# Designing an antibody Fv against a Corynebacterium DUF306 domain-containing protein

The target is a DUF306 domain-containing protein from Corynebacterium, possibly a single domain of it: MNRNDFYIGAWGSSEPHQPHLVFADAGAVSGSDGCNRLMGQWTVEDGVITFSQMASTMMYCESADTWLRGAVTAYVQGDVLHIADSEGKEIGTLPKDYTADG

The starting Fv, with heavy and light chains each numbered sequentially: VH: QVQLQQSGPRLVRPSQTLSLTCAISGDSEKIVFQSVSWIRQSPSRGLEWLGRTLVNSGPTNDYAVSVKSRITVNPDTSRNQFTLQLNSVTPEDTALYYCARSVLIRTGPLKRKYYWGQGTLVTVSS VL: QSALTQPASVSGSPGQSITISCTGTSSDVGSSNGVSWYQQHPDKAPKVLLYEVSKRASGVSSRFSGSKSGNTASLTISGLQAEDQADYHCSSYASNGVKVFGGGTKLTVL

This is the structural model for those sequences.
Amino acid sequence: MNRNDFYIGAWGSSEPHQPHLVFADAGAVSGSDGCNRLMGQWTVEDGVITFSQMASTMMYCESADTWLRGAVTAYVQGDVLHIADSEGKEIGTLPKDYTADG
Amino acid sequence: QVQLQQSGPRLVRPSQTLSLTCAISGDSEKIVFQSVSWIRQSPSRGLEWLGRTLVNSGPTNDYAVSVKSRITVNPDTSRNQFTLQLNSVTPEDTALYYCARSVLIRTGPLKRKYYWGQGTLVTVSS
Amino acid sequence: QSALTQPASVSGSPGQSITISCTGTSSDVGSSNGVSWYQQHPDKAPKVLLYEVSKRASGVSSRFSGSKSGNTASLTISGLQAEDQADYHCSSYASNGVKVFGGGTKLTVL
Repeated sequence: MNRNDFYIGAWGSSEPHQPHLVFADAGAVSGSDGCNRLMGQWTVEDGVITFSQMASTMMYCESADTWLRGAVTAYVQGDVLHIADSEGKEIGTLPKDYTADG
Repeated sequence: QVQLQQSGPRLVRPSQTLSLTCAISGDSEKIVFQSVSWIRQSPSRGLEWLGRTLVNSGPTNDYAVSVKSRITVNPDTSRNQFTLQLNSVTPEDTALYYCARSVLIRTGPLKRKYYWGQGTLVTVSS
Repeated sequence: QSALTQPASVSGSPGQSITISCTGTSSDVGSSNGVSWYQQHPDKAPKVLLYEVSKRASGVSSRFSGSKSGNTASLTISGLQAEDQADYHCSSYASNGVKVFGGGTKLTVL
């Protein structure tokens, strides 16, 4: 197991109601926008991550900021995943979660 | 039509800094992301990726481990130019240097386009 | 960081299909969906054929297809034509976020 994977692993916080994504082998991605579960695929080309086939559950959460639902693209800088929409506009960030490996 | 114009010296002495510029001109399609990479090619080593600048609200640079102590890529997005600097060169840095551009474009669906310069042969010798 | 292994040469006759392999490790080809393939004719810059394992770049013939199994990616060229004679390169992202290339494969069309 290579613990220095640049993309593979958890981003954001696994605490309740916090946005996060888990990148896995074979292009799988899963997580939560703080309200609903997210699942889909990820690929990378020249430093740009693209999400595809993203699906979510359909719960209503009155006070959740579900900005991660809008994720279409991303890139990594340092230990931070920068999330952007379909026009490349940054919509939020998720720091690398090293505790999820344990 | 998009063109990548490479410029820079073709002969550099050992211990000096190799400096190459890649200037991009052409279409005005809506660019979601722009990435410019530097890649070199020699008979003994084949293709070797040196580094990349990903252009967004602030540039993000990534470099190959083999050169990261000696390399800098400087974007000038206002002029759509990217400069490679490789310090302390030796004859082993002799190679054909390419800039390579990839873009992610919104045309409805997201689409990728790729462009390569024609290369600059740089010789490092005294 | 690992170099990707390609056969040095392959050959085929017009109309046949050939496959070029690109073998890495679990930390590059095996973990990444970022495998790309490039065609390079003599004295020209490389041209992207496939990206993200199997996606064809704009204008690339459907005769070019790609796949990946385990730590090996494959480029298949069906219906070989004389103009397919070129060098072919693969690349992948390594787990440390850098890009690595294979050694290249010279395709001869007989």

All structures and binding outcomes described here are computed predictions, and none has been measured.

## Heavy S37D, light Y51H and light N96G

With heavy S37D, light Y51H and light N96G, predicted affinity is much lower, and the starting design stays. The original residues only graze target Asp46, Glu45 and Phe6, respectively, and the variant cannot be placed reliably. A new carboxylate beside target Asp46 is a plausible source of repulsion, though the three effects cannot be separated.

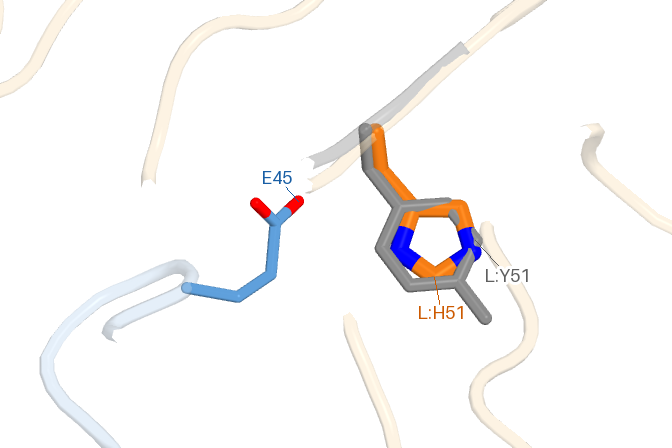
Light Y51H near target Glu45, overlaid on the earlier pose, with the old side chain gray, the new one orange and the target blue. These views use one predicted model apiece and draw its polar contacts as dashes; a bond that most other predictions lack is treated as absent in the text.

## Heavy S102T, light S27T and light Y51K

The variant carrying heavy S102T, light S27T and light Y51K ranks lower and is dropped. Heavy Thr102 keeps serine's hydrogen bond to target Asp46, and light position 27 has no stable contact either way. Light Lys51 forms a salt bridge to target Glu45, which tyrosine only brushed, but heavy Tyr114 loses its hydrogen bond to that carboxylate. The lysine may simply displace a useful partner.

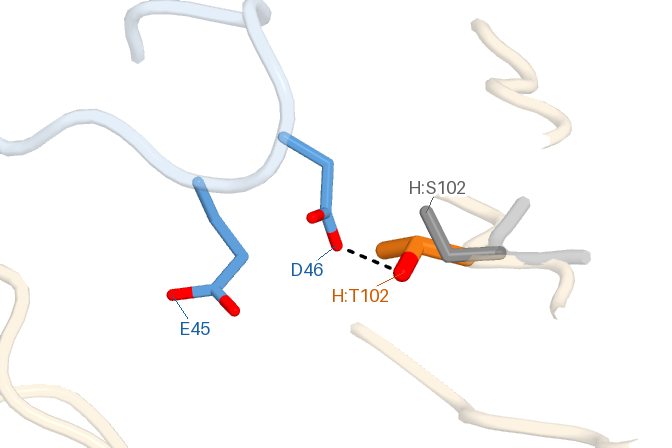
Heavy S102T beside target Glu45 and Asp46.

## Heavy F33V, heavy L54W and light E52Y

Together, heavy F33V, heavy L54W and light E52Y are expected to reduce affinity sharply, and none is kept. Heavy Phe33 and Leu54 share a hydrophobic patch on target Val48 and Tyr75, while light Glu52 hydrogen-bonds to target Thr43. No dependable pose emerges. Shrinking one side chain and enlarging its neighbor may spoil the fit, as may replacing the glutamate.

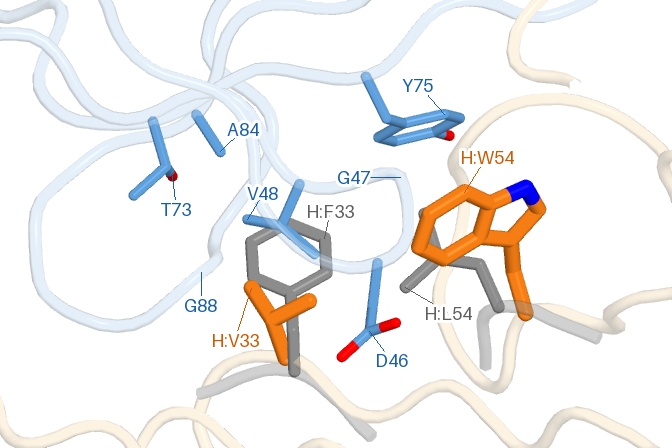
Heavy F33V and L54W on the earlier pose, with target Val48, Thr73 and Tyr75.

## Heavy F33L and P59V

Heavy F33L with P59V is expected to hurt, so the start remains the running best. Leucine retains target Val48 and Thr73 but gives up the ring's contacts with Tyr75 and Gly88. Heavy Val59 loses proline's glancing contact with target Gln77, and heavy Val32 leaves target Glu87. A new hydrogen bond from light Asn33 to the target Trp42 backbone apparently does not compensate.

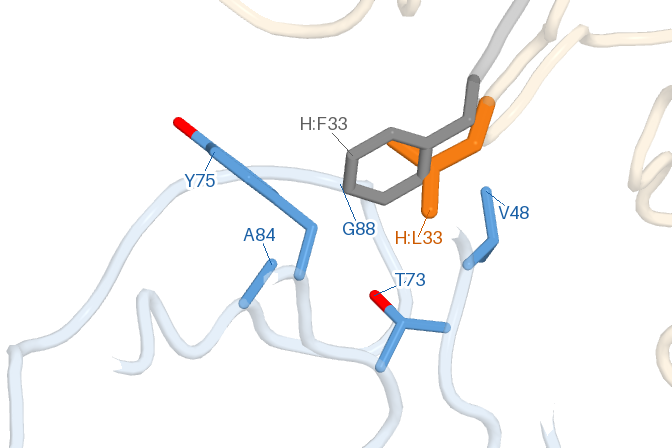
Heavy F33L among target Val48, Thr73, Tyr75 and Gly88.

## Heavy S37N, heavy T60R and light S36N

Combining heavy S37N, heavy T60R and light S36N gives a variant that ranks far lower and is discarded. In the running best, heavy Ser37 skims target Asp46, heavy Thr60 rests on target Gln77, and light Ser36 hydrogen-bonds to target Glu45. All three replacements are larger, so crowding is possible, but the pose is too uncertain to show it.

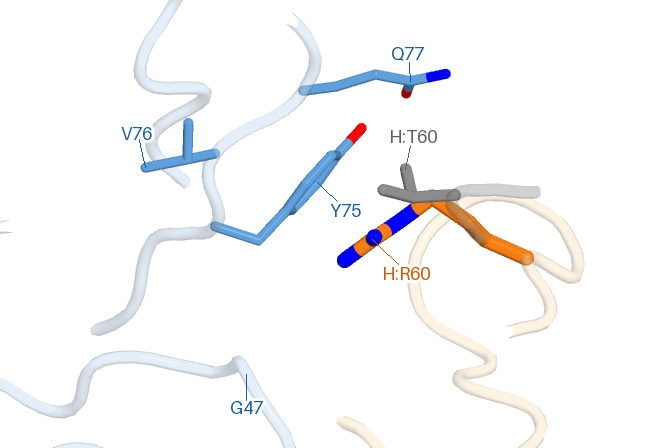
Heavy T60R with target Tyr75, Val76 and Gln77.

## Heavy F33L, heavy S35D and light Y51W

The modelled interface deteriorates severely with heavy F33L, heavy S35D and light Y51W, which are set aside. No binding mode is well defined. Heavy Ser35 normally hydrogen-bonds to the target Asp46 backbone, and an aspartate there would probably repel that residue's side chain. The variant also removes the ring from target Val48 and adds bulk near Glu45.

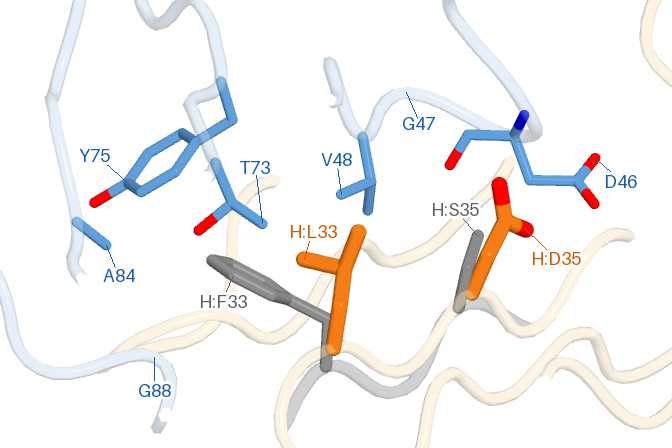
Heavy F33L and S35D on the earlier pose, near target Asp46, Val48 and Tyr75.

## Heavy R52K, light S32K and light N33Q

Predicted affinity is lower with heavy R52K, light S32K and light N33Q, and the running best stands. Heavy Lys52 keeps arginine's contact with target Asp46 but not Gly47. Light Lys32 reaches target Asp25, and light Gln33 gives up asparagine's packing against target Thr43.

The pose shifts, bringing light Glu52 close to the like-charged target Glu45 and breaking the heavy Ser35 hydrogen bond. Disturbing the surroundings of the target's acidic pair probably outweighs the new contact.

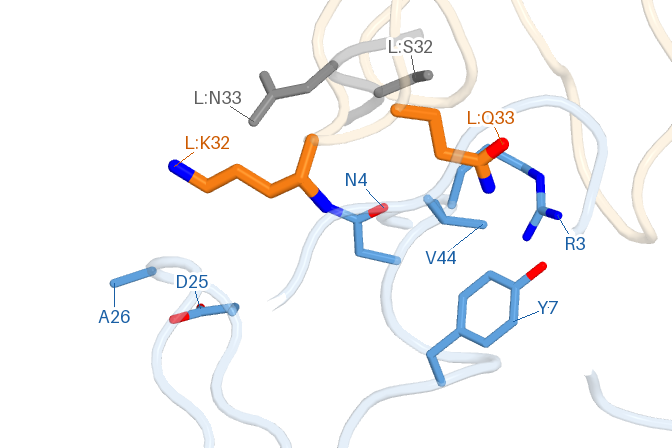
Light N33Q and S32K near target Arg3, Asn4, Asp25 and Val44, with the old binder overlaid on the new pose.

## Heavy G58R and S102F

Heavy G58R with S102F is expected to enhance affinity, and this variant becomes the running best. Heavy position 102 trades a hydrogen bond to target Asp46 for packing against Glu45 and Val48. Heavy Arg112 swaps its hydrogen bond to target Thr50 for a salt bridge to Glu45, and light Asn33 bonds to the target Trp42 backbone.

Heavy position 58 has no persistent contact before or after. The ring, which can cover nonpolar surface beyond the reach of serine or threonine, is therefore the likelier contributor, although it is not tested alone.

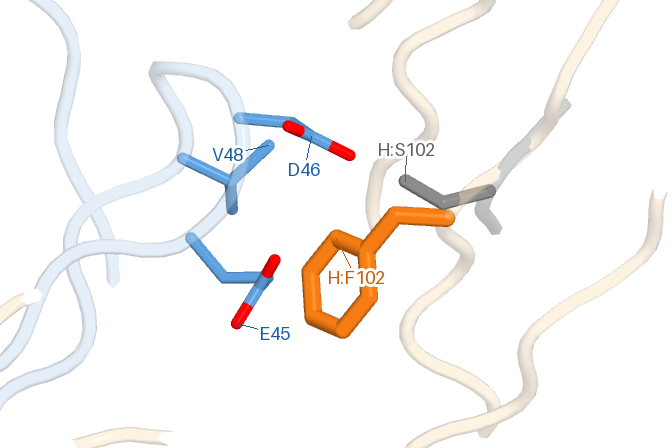
Heavy S102F with target Glu45, Asp46 and Val48.

## Heavy F33I and R106L

With heavy F33I and R106L the design ranks higher, and both carry forward. Isoleucine keeps target Val48 but loses Tyr75, while heavy Leu54 regains a Val48 contact lost in the previous step. Heavy position 106 only skirts target Ser86 and Glu87 with either side chain. These contacts do not clearly explain the gain, but heavy position 33 evidently need not be aromatic.

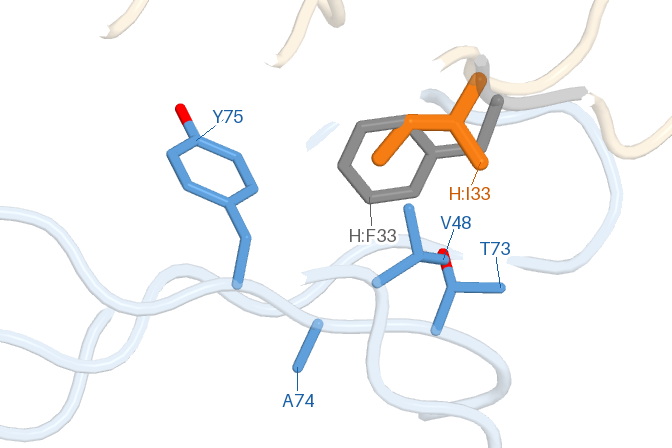
Heavy F33I beside target Val48, Thr73 and Tyr75.

## Light G34F and Y93S

Light G34F and Y93S leave predicted affinity about the same and are not adopted. Light Tyr93 lies along target Val44, Glu45 and Asp46, hydrogen-bonding to the last, whereas serine offers just a bond to Glu45. In a different pose, light Phe34 covers target Thr43 through Glu45, where glycine hardly made contact. One ring may be compensating for the other.

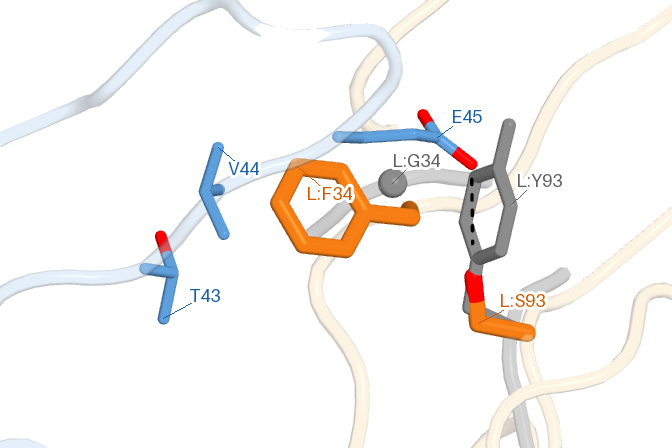
Light Y93S and G34F along target Thr43, Val44 and Glu45, with the old binder overlaid on the new pose.

## Heavy I31P and light G34F

Pairing heavy I31P with light G34F is expected to reduce affinity, so neither is retained. The new ring lies against target Trp42, Thr43 and Val44, but light Asn33 loses its backbone hydrogen bond and light Tyr93 its packing against target Asp46. Heavy position 31 stays out of stable contact. Either the ring's displacement of neighbors or proline's constraint on the loop could be responsible.

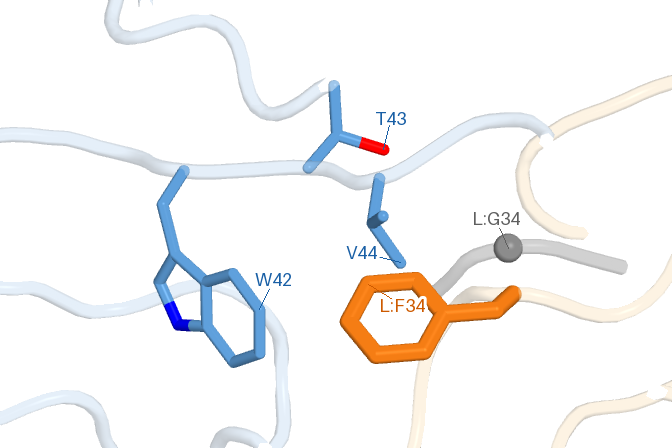
Light G34F beside target Trp42, Thr43 and Val44.

## Heavy L54T and light K99E

Heavy L54T with light K99E ranks far lower and is rejected. Light Lys99 forms salt bridges to target Glu45 and Asp46, so reversing its charge likely turns attraction into repulsion. Threonine also offers less nonpolar surface than heavy Leu54 presents to target Gly47, Val48 and Tyr75. Both explanations rest on the old contacts, since the new pose is unreliable.

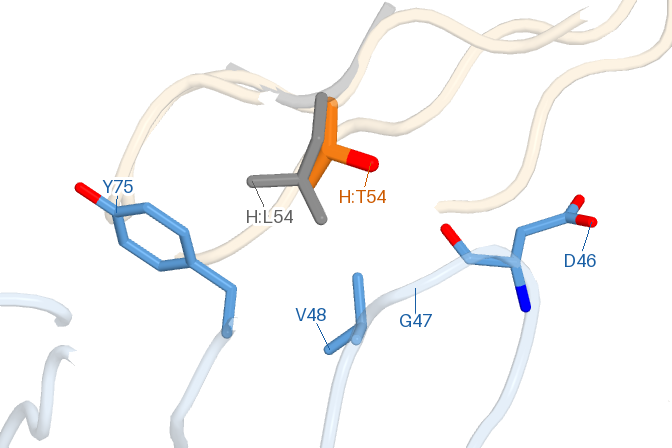
Heavy L54T on the earlier pose, with target Gly47, Val48 and Tyr75.

## Heavy F102S and light N33S

Heavy F102S and light N33S are expected to hurt greatly, leaving the running best unchanged. Heavy Ser102 recovers its bond to target Asp46, but the ring's packing against Glu45 and Val48 disappears, as does the heavy Arg112 salt bridge. Light Ser33 loses asparagine's hold on target Trp42 and Thr43. This supports a role for heavy Phe102, though the light mutation may share the cost.

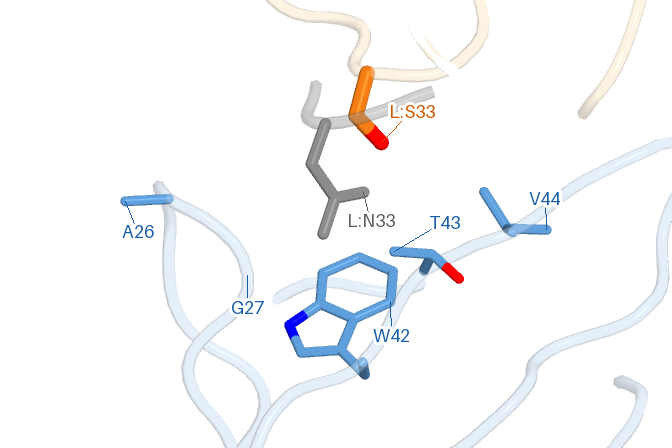
Light N33S near target Trp42, Thr43 and Val44.

## Heavy L54I, N56Q and P109K

The modelled interface improves with heavy L54I, N56Q and P109K, and all three join the running best. Isoleucine keeps target Gly47 and Tyr75 while releasing Val48. Where asparagine met only target Tyr75, the longer heavy Gln56 also touches target Gly88 and hydrogen-bonds to Thr73.

Heavy Ser57 gains hydrogen bonds to target Tyr75 and Glu90, and heavy Lys30 settles against target Glu87. Heavy position 109 makes no lasting contact either way, so the extended polar network around CDR-H2 is a reasonable explanation.

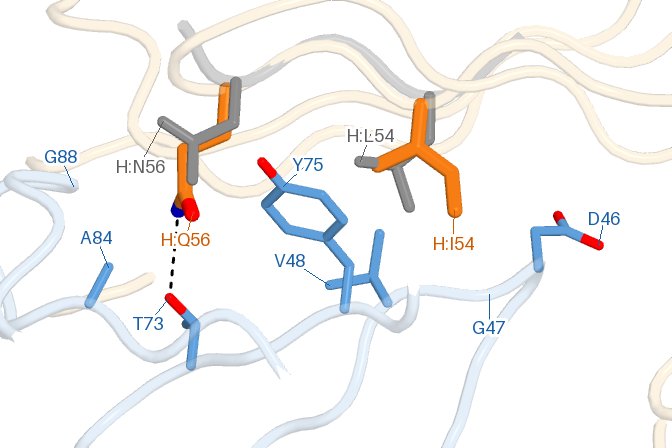
Heavy L54I and N56Q with target Gly47, Thr73, Tyr75 and Gly88.

## Heavy R52N and light S27G

After heavy R52N and light S27G, predicted affinity is lower, and the pair is dropped. Asparagine hydrogen-bonds to the target Asp46 backbone but forfeits arginine's packing across Asp46 and Gly47, and heavy Ser57 loses target Glu90. Light position 27 remains uninvolved in stable contacts. As with the lysine variant, this suggests that arginine's reach matters.

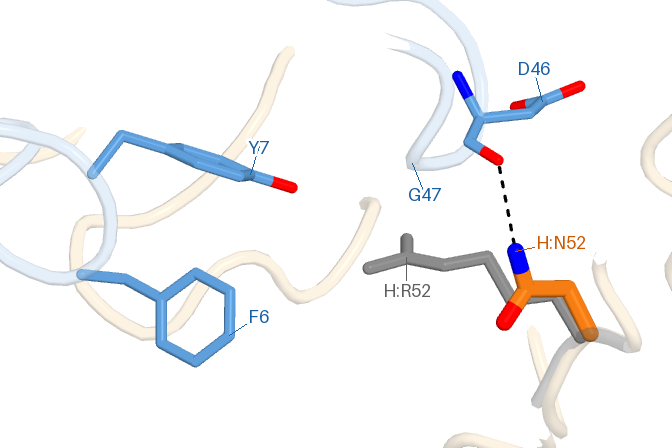
Heavy R52N beside target Asp46 and Gly47.

## Heavy S35Y and light Y93M

Heavy S35Y with light Y93M is expected to reduce affinity drastically and is not kept. Heavy Ser35 sits against target Asp46 and bonds to its backbone, probably leaving no room for tyrosine. Methionine replaces a ring that by now rests only on target Val44. Without a trustworthy pose, neither mutation can be singled out.

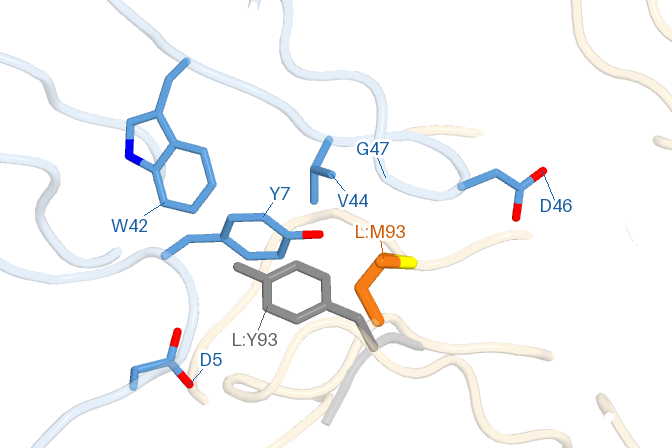
Light Y93M on the earlier pose, near target Val44 and Asp46.

## The final design and what the target wants

The overall best carries heavy F33I, L54I, N56Q, G58R, S102F, R106L and P109K, with the light chain unchanged. It ranks far higher than the start, and its interface is confidently predicted.

Its sequence: VH: QVQLQQSGPRLVRPSQTLSLTCAISGDSEKIVIQSVSWIRQSPSRGLEWLGRTIVQSRPTNDYAVSVKSRITVNPDTSRNQFTLQLNSVTPEDTALYYCARFVLILTGKLKRKYYWGQGTLVTVSS VL: QSALTQPASVSGSPGQSITISCTGTSSDVGSSNGVSWYQQHPDKAPKVLLYEVSKRASGVSSRFSGSKSGNTASLTISGLQAEDQADYHCSSYASNGVKVFGGGTKLTVL

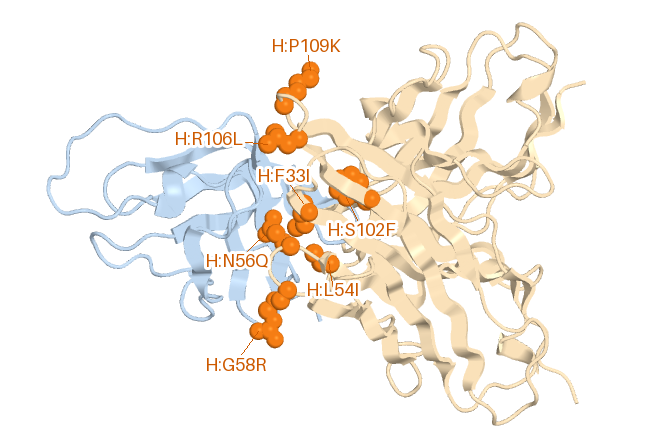
The final complex, with the target pale blue, the binder pale orange and side chains that differ from the start as orange spheres.

The predictions favor surrounding target Glu45 and Asp46 with well-placed positive charges and hydrogen-bond donors. Heavy Arg112 and Tyr114 serve the first, while light Lys99, heavy Arg52 and a small heavy Ser35 serve the second. Nearby, light Glu52 bonds to target Thr43, light Tyr93 covers target Val44, and light Ser95 pairs backbone to backbone with target Phe6.

Over target Val48 and Tyr75, they favor nonpolar side chains: an aromatic ring at heavy 102, with isoleucine suitable at heavy 33 and 54. At the rim of that patch, polar heavy Gln56 and Ser57 supply hydrogen bonds to target Thr73, Tyr75 and Glu90.

Because mutations always come in groups, preferences at single positions remain inferences. With that caution, the predictions argue against new carboxylates near the acidic pair, bulk at heavy 35, shorter side chains at heavy 52, and added contacts that cost heavy Ser35 or Tyr114 their hydrogen bonds.